A nanobody against a SnoaL-like protein

A tryptophan on a helix is the only aromatic residue in the site considered here, on a SnoaL-like protein from Microbacterium agarici. The site also includes helical isoleucines, charged side chains, and the strand and loop near the N-terminus. All structures and binding effects described here are computed, and none is measured in a laboratory.

The target sequence is: MEINLPSDCGNAPRTIIVGEFVAKWAQGESDAVAEWLADEARWSIVGEGTHLGPRGSREAIPRITAERLDVLSIVAHGRFASCDGYLEAGTTRIAFSHVFRFAGASKSAKVAELRTYLVQTS

The starting nanobody, the binder, is: EVQLVESGGGLVQAGGSLRLSCAASGSISNVRAMGWYRQAPGKQRVVVASIFSDGTILYSNSVKGRFTISRDNAKNTVYLQMNSLKPEDTAVYYCWLFTKDFDMYWGQGTQVTVSS

Folding the sequences together gives this model.
């Protein structure tokens, strides 16, 4: 899989975490993604449903096998972060956005809430 | 605890090449990712390239196709091969290491200057 980060991506720990998260998510690595989720995490796939706890990652990985991930932005501030971009597989293109709420401000805090928006654009 | 030692910076003409090295010592088995970021004068630090312990590689769009990150696991060393250098690549380049315990370490930086 080809994986591209934004040219203005910072190096803060939370930005690195989001970059790793979205890369593992795009690759379908549900166990790796689960590592970031708090025990009572809520992961909403907007328009589809909400998944609880770290095992929710098994239901939240992409349904396509992507060949390319382009991350357009990563923003982090306090307990919040977001990223957006595109997944591509053949002629299929899916735009995504993830909005993260971490359980606390510390660099070791896990994700407590996550909202994912998916839009097929081709 | 992890310590990072960088080398390979210098002055080069536009279109030229440089190879940066970063040797990691200490608790190497705890590494999640290593990589490079750069800071140009008066600008924010930005990630250049990352290599994860599972071999996943991430590049900034600004260096894609020109820079290559690699790792020598036996030496716990990460490299950045920089080709087709431009004046816009002029910056201090820092090696960084991110642990499975969420700790972040940085090197002292090495200056790369690309003359027109």
């Amino acid at each position: 899989m080809e994986i591209n980060l934004p040219s203005d991506c910072g190096n803060a720990p939370r930005t690195i975490i989001v970059g790793e998260f979205v890369a593992k998510w795009a690759q379908g690595e549900s166990d790796a993604v689960a590592e970031w989720l708090a025990d009572e995490a809520r992961w909403s796939i907007v328009g589809e449903g909400t998944h609880l706890g770290p095992r929710g990652s098994r239901e939240a990985i992409p349904r396509i096998t992507a060949e390319r991930l382009d991350v357009l932005s990563i923003v982090a501030h306090g307990r919040f972060a977001s990223c957006d971009g595109y997944l591509e597989a053949g002629t299929t293109r899916i735009a995504f956005s993830h909005v993260f709420r971490f359980a606390g401000a510390s660099k070791s805090a896990k994700v407590a809430e996550l909202r994912t928006y998916l839009v097929q654009t081709s | 605890e992890v310590q990072l030692v960088e080398s390979g910076g210098g002055l080069v003409q536009a279109g030229g090449s440089l190879r940066l090295s970063c040797a990691a010592s200490g608790s190497i088995s705890n590494v999640r990712a290593m990589g490079w970021y750069r800071q140009a004068p008066g600008k924010q630090r930005v990630v250049v390239a990352s290599i994860f312990s599972d071999g996943t590689i991430l590049y900034s769009n600004s260096v894609k196709g020109r820079f290559t990150i690699s790792r020598d696991n036996a030496k716990n060393t990460v490299y950045l091969q920089m080709n087709s250098l431009k004046p816009e690549d002029t910056a201090v380049y820092y090696c960084w290491l991110f642990t499975k315990d969420f700790d972040m370490y940085w090197g002292q930086g090495t200056q790369v200057t690309v003359s027109s």

Residues are numbered sequentially along each chain, not by an antibody scheme. Each variant makes one change to the parent, the best design so far.

What happens when the binder's Arg32, in CDR1, changes to Ser? The change is predicted to be severely damaging. Arginine forms salt bridges with the target's Glu20 and Glu35 and rests against Trp36. With serine, the model cannot place the binder reliably, so its contacts are unknown. A short, neutral side chain presumably cannot stand in for a long, positive one beside these acids. Arg32 stays.

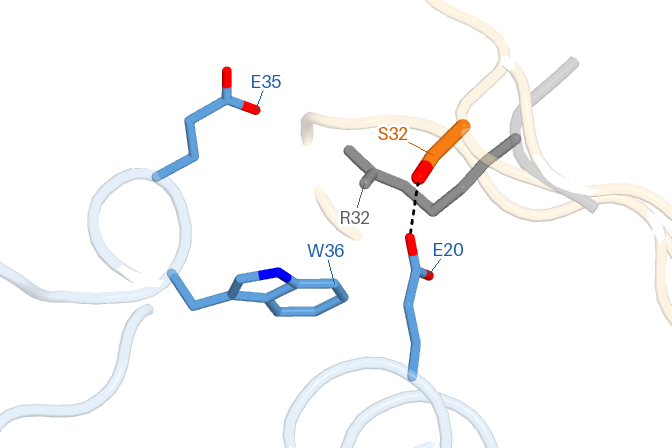
Arg32 to Ser near the target's Glu20, Glu35 and Trp36, with the old side chain gray, the new one orange and target residues blue. In every panel, a dashed line is a polar contact in that particular model; the text goes by what most predictions agree on, which may be fewer bonds.

How does Phe102 to Leu, in CDR3, fare? It is expected to enhance affinity greatly. Leucine keeps phenylalanine's contacts with the target's Ile17, Trp36, Lys107 and Ser108, and a backbone hydrogen bond to Lys107 appears. The smaller side chain may let the loop settle more snugly. Elsewhere, the binder's Tyr59 gains a backbone bond with the target's Ile3, while Arg32 leaves Trp36. This variant becomes the parent.

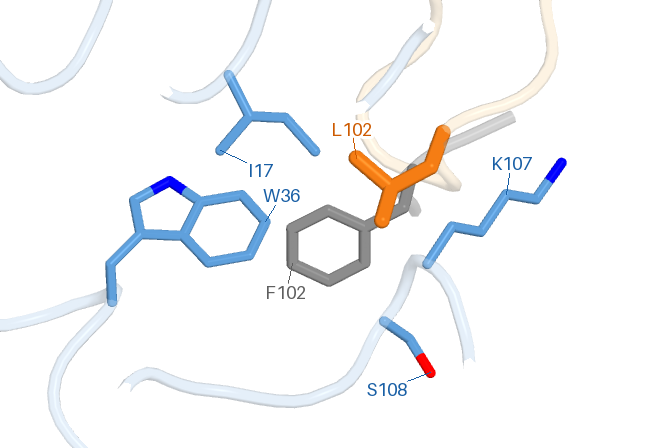
Phe102 to Leu among the target's Ile17, Trp36, Lys107 and Ser108.

What about Leu58 to Met, in CDR2? By the model, this variant is much more likely to bind. Both side chains lie against the target's Ile3 and Leu5. The binder's Phe52 gains contact with Ile16, while Arg32 fits less closely against Glu20. Flexible methionine may suit the hydrophobic surface better, though the contacts hardly explain so large a gain. Met58 is carried forward.

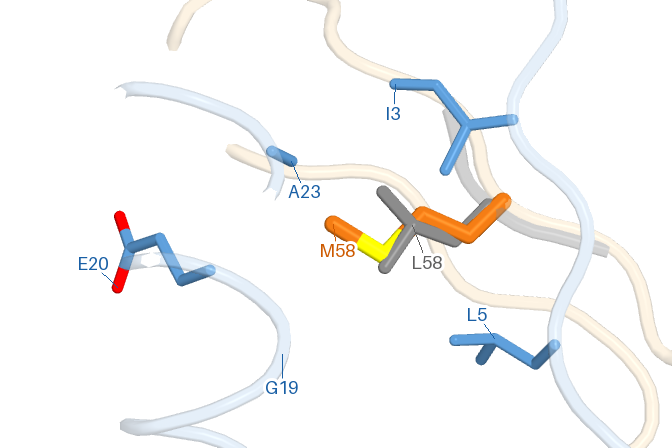
Leu58 to Met with the target's Ile3, Leu5, Gly19, Glu20 and Ala23.

Does Ile57 to Lys, next door in CDR2, matter? The change is predicted to be tolerated, without a gain. Either residue only grazes the target's Ile3, so the new charge probably has little to act on. The parent keeps Ile57.

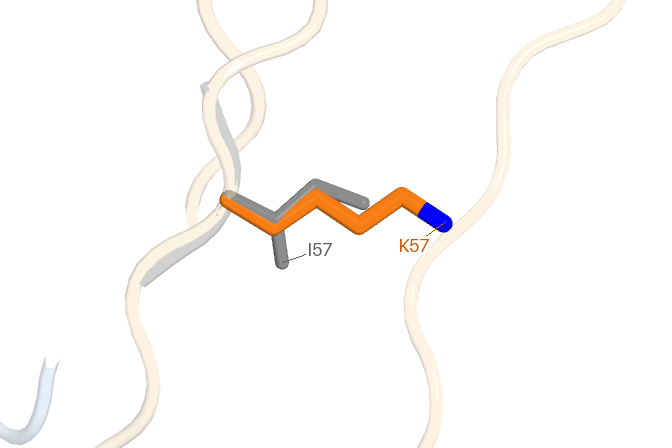
Ile57 to Lys, with no target residue close enough to draw.

What follows from Met104 to Gln, in CDR3? This change is predicted to be advantageous. Methionine leans on the target's Ile16, whereas glutamine hydrogen-bonds to both the backbone and side chain of Asn11. Its amide can donate and accept hydrogen bonds, which plausibly suits this polar loop.

The binder's framework contacts shift too: Gln44 bonds to the backbone of Asp8, Val46 meets Cys9, and Val47 trades Asn11 for Leu5. The binder's Phe52 loses Ile16, and its Phe98 loses Pro13. Gln104 joins the parent.

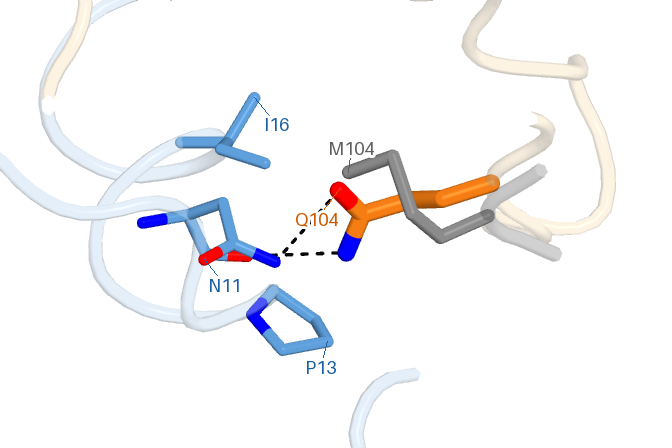
Met104 to Gln beside the target's Asn11, Pro13 and Ile16.

What is the effect of Phe98 to Leu, also in CDR3? Affinity is expected to stay about the same. The ring sits against the target's Ile16, which leucine scarcely reaches, and the binder's Leu102 loses Ser108. Neither contact seems essential. Phe98 is retained.

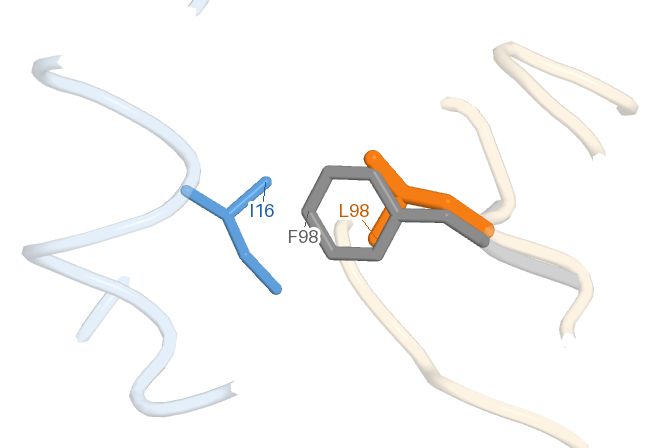
Phe98 to Leu next to the target's Ile16.

And Phe98 to Trp? The model finds this variant about as likely to bind as the parent. The larger ring spreads from Ile16 to the target's Pro13 and Ile17, but the binder's Leu102 loses Ile17. Gain and loss may cancel, and the parent stands.

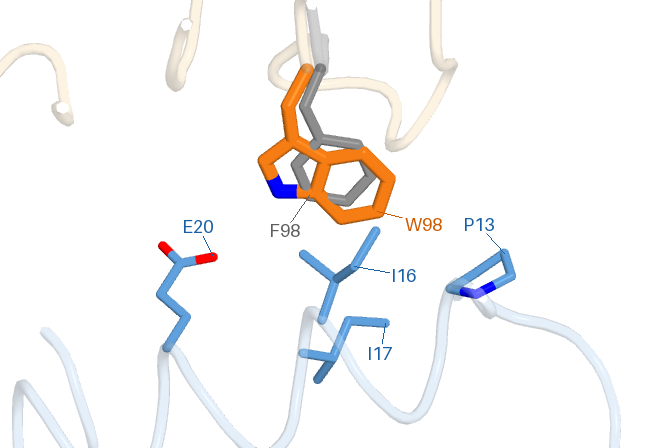
Phe98 to Trp with the target's Pro13, Ile16, Ile17 and Glu20.

How does Phe98 to Met compare? It is predicted to be tolerated. Methionine preserves the contact with the target's Ile16, while the binder's Leu102 slips away from Trp36. Position 98 appears to accept hydrophobic side chains of varied size and shape. Phenylalanine remains.

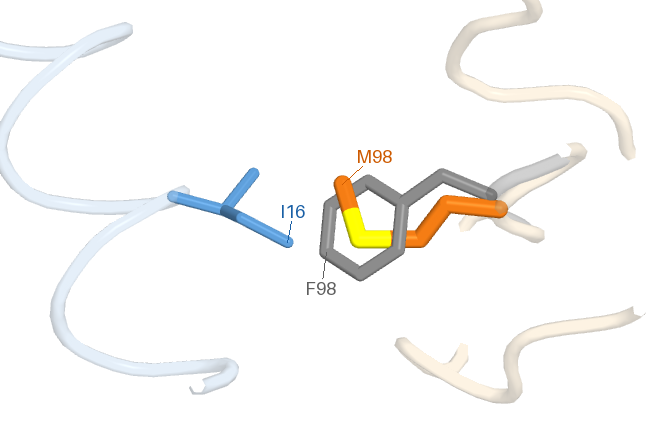
Phe98 to Met beside the target's Ile16.

What does Tyr59 to Val, in CDR2, do? It is expected to leave affinity essentially unchanged. Both residues form backbone-to-backbone hydrogen bonds with the target's Ile3 and Leu5. Such strand pairing uses main-chain atoms, which probably explains why the ring is dispensable. The parent keeps Tyr59.

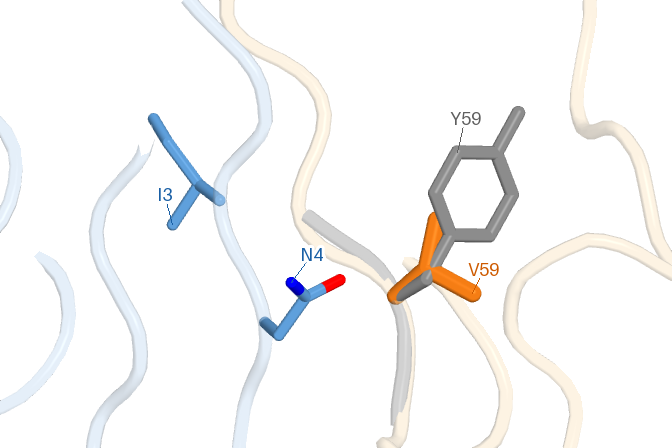
Tyr59 to Val alongside the target's Ile3 and Asn4.

What if the binder's Gln104 changes to Leu? This is expected to reduce affinity. Leucine touches the target's Pro13 and Ile16 but cannot make glutamine's hydrogen bonds to Asn11. The binder's Phe98 gains Ile17, while its Thr56 loses a hydrogen bond to Gln27 and its Met58 loses Ala23. With methionine and leucine both behind glutamine, polar bonding seems worth more here than hydrophobic contact. Gln104 stays.

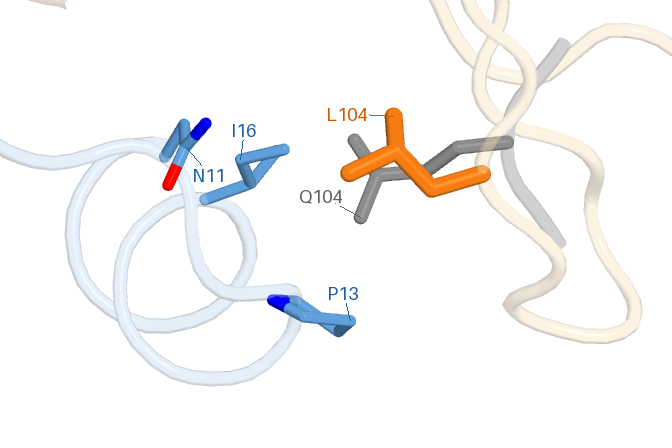
Gln104 to Leu near the target's Asn11, Pro13 and Ile16.

Where does Leu102 to Ile leave the binder? It is about as likely to bind as before, by the model. Isoleucine gives up the target's Ser108 but keeps Ile17, Trp36, Lys107 and the backbone bond to Lys107. Either branched aliphatic side chain apparently fits. Leu102 is retained.

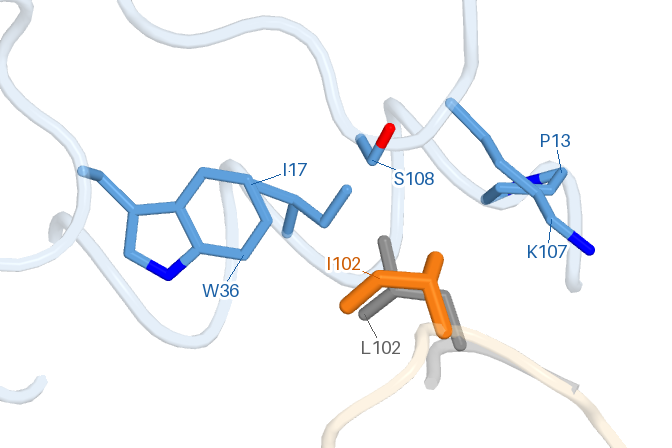
Leu102 to Ile among the target's Pro13, Ile17, Trp36, Lys107 and Ser108.

How does Phe52 to Trp, in CDR2, turn out? The change is predicted to be neutral. Tryptophan keeps phenylalanine's contact with the target's Glu20 and extends to Ile16, but the extra surface brings no evident benefit. Phe52 remains.

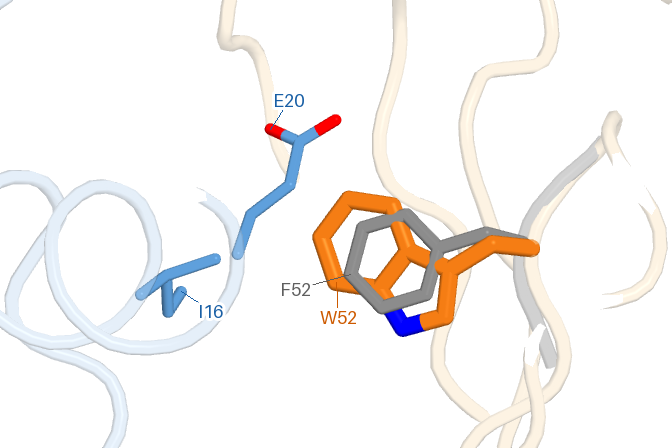
Phe52 to Trp with the target's Ile16 and Glu20.

What comes of Asp101 to Ser, in CDR3? No appreciable shift in affinity is expected. Both residues only brush the target's Lys107, so removing the negative charge breaks no salt bridge. The parent is unchanged.

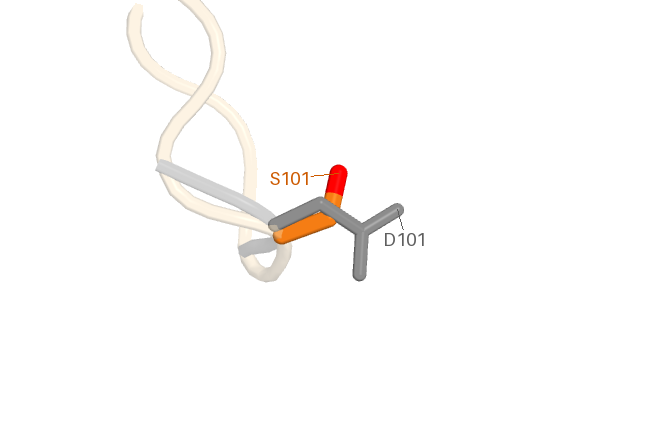
Asp101 to Ser, with no target residue near enough to show.

What does Arg32 to Ser do in the present parent? The variant is less likely to bind, by the model. Arginine here forms a salt bridge with the target's Glu20, which serine hardly touches. The penalty is milder than in the starting design, perhaps because the rest of the interface now holds better. Arg32 is kept.

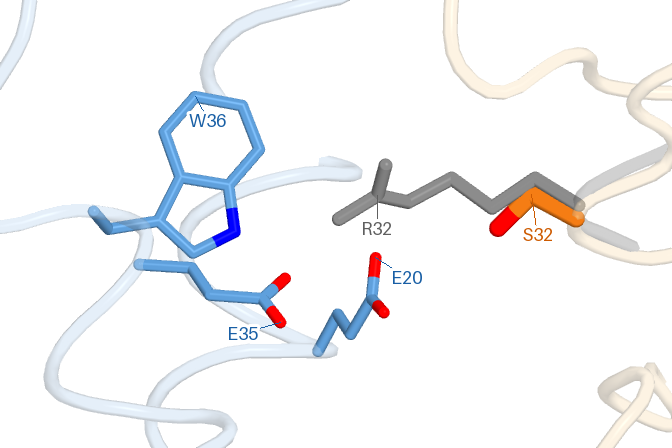
Arg32 to Ser in the later parent, near the target's Glu20, Glu35 and Trp36.

What about Asp103 to Glu, in CDR3? It is predicted to be tolerated, with no advantage. The longer acid keeps the salt bridge with the target's Lys107, whose flexible side chain can probably meet either length. Asp103 stays.

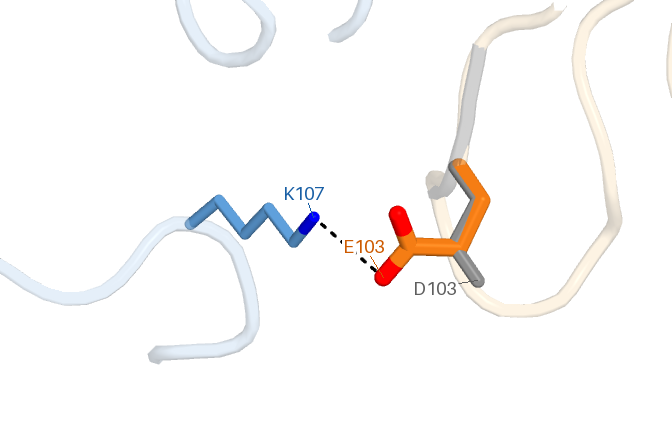
Asp103 to Glu beside the target's Lys107.

Does Phe52 to Tyr alter the picture? Expected affinity is much the same. Both rings rest against the target's Glu20, and the added hydroxyl makes no new hydrogen bond to the target. The binder's Leu102 loses Ile17 at no apparent cost. The parent keeps phenylalanine.

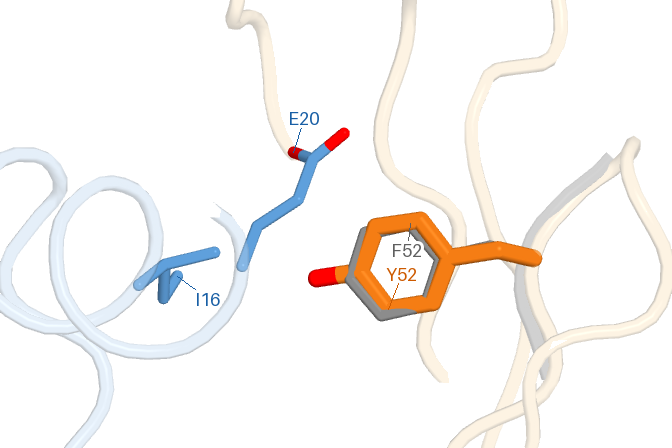
Phe52 to Tyr with the target's Ile16 and Glu20.

What happens with Asp103 to Tyr? This too is predicted to be tolerated. The salt bridge disappears, and tyrosine makes only glancing contact with the target's Lys107. That charge pair therefore seems to contribute little, unlike the one at position 32. Asp103 remains.

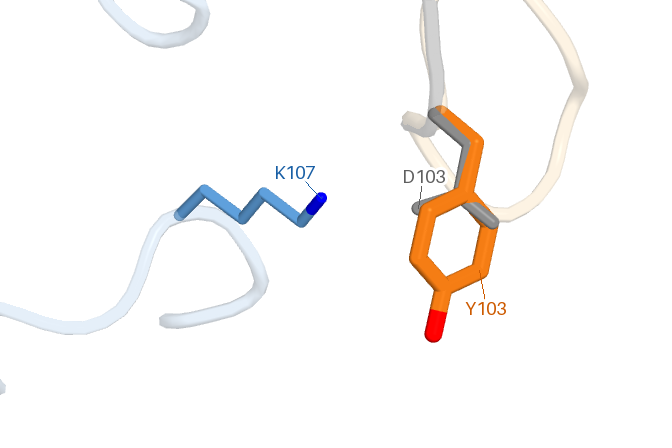
Asp103 to Tyr next to the target's Lys107.

The best design combines Leu58 to Met, Phe102 to Leu and Met104 to Gln. The model places it confidently and finds it far more likely to bind than the starting nanobody.

Its sequence is: EVQLVESGGGLVQAGGSLRLSCAASGSISNVRAMGWYRQAPGKQRVVVASIFSDGTIMYSNSVKGRFTISRDNAKNTVYLQMNSLKPEDTAVYYCWLFTKDLDQYWGQGTQVTVSS

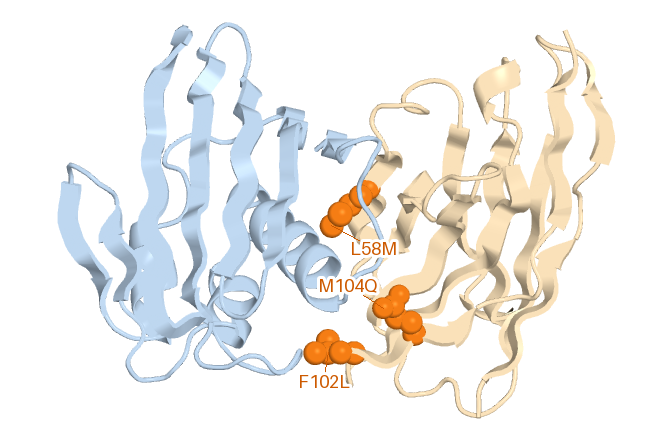
The final complex, with the target pale blue, the binder pale orange and the changed side chains as orange spheres.

Against this target, the predictions favor arginine at binder position 32, facing the target's Glu20, and a branched aliphatic residue at 102, against Ile17, Trp36 and Lys107. They favor methionine at 58, which in the final complex spans the target's Ile3 and Leu5 and the helix at Gly19, Glu20 and Ala23. At 104 they favor glutamine, hydrogen-bonded to Asn11. Backbone bonds from binder residues 47, 59 and 61 to the target's N-terminal stretch, and the pairing of Asp54 with the target's Lys24, also persist, although their worth is untested.

Binder positions 52, 57, 59, 98, 101 and 103 accept every replacement tried, without predicted gain. The choices to avoid, by the model, are serine at 32, leucine rather than methionine at 58, a bulky phenylalanine at 102, and a hydrophobic side chain in place of glutamine at 104.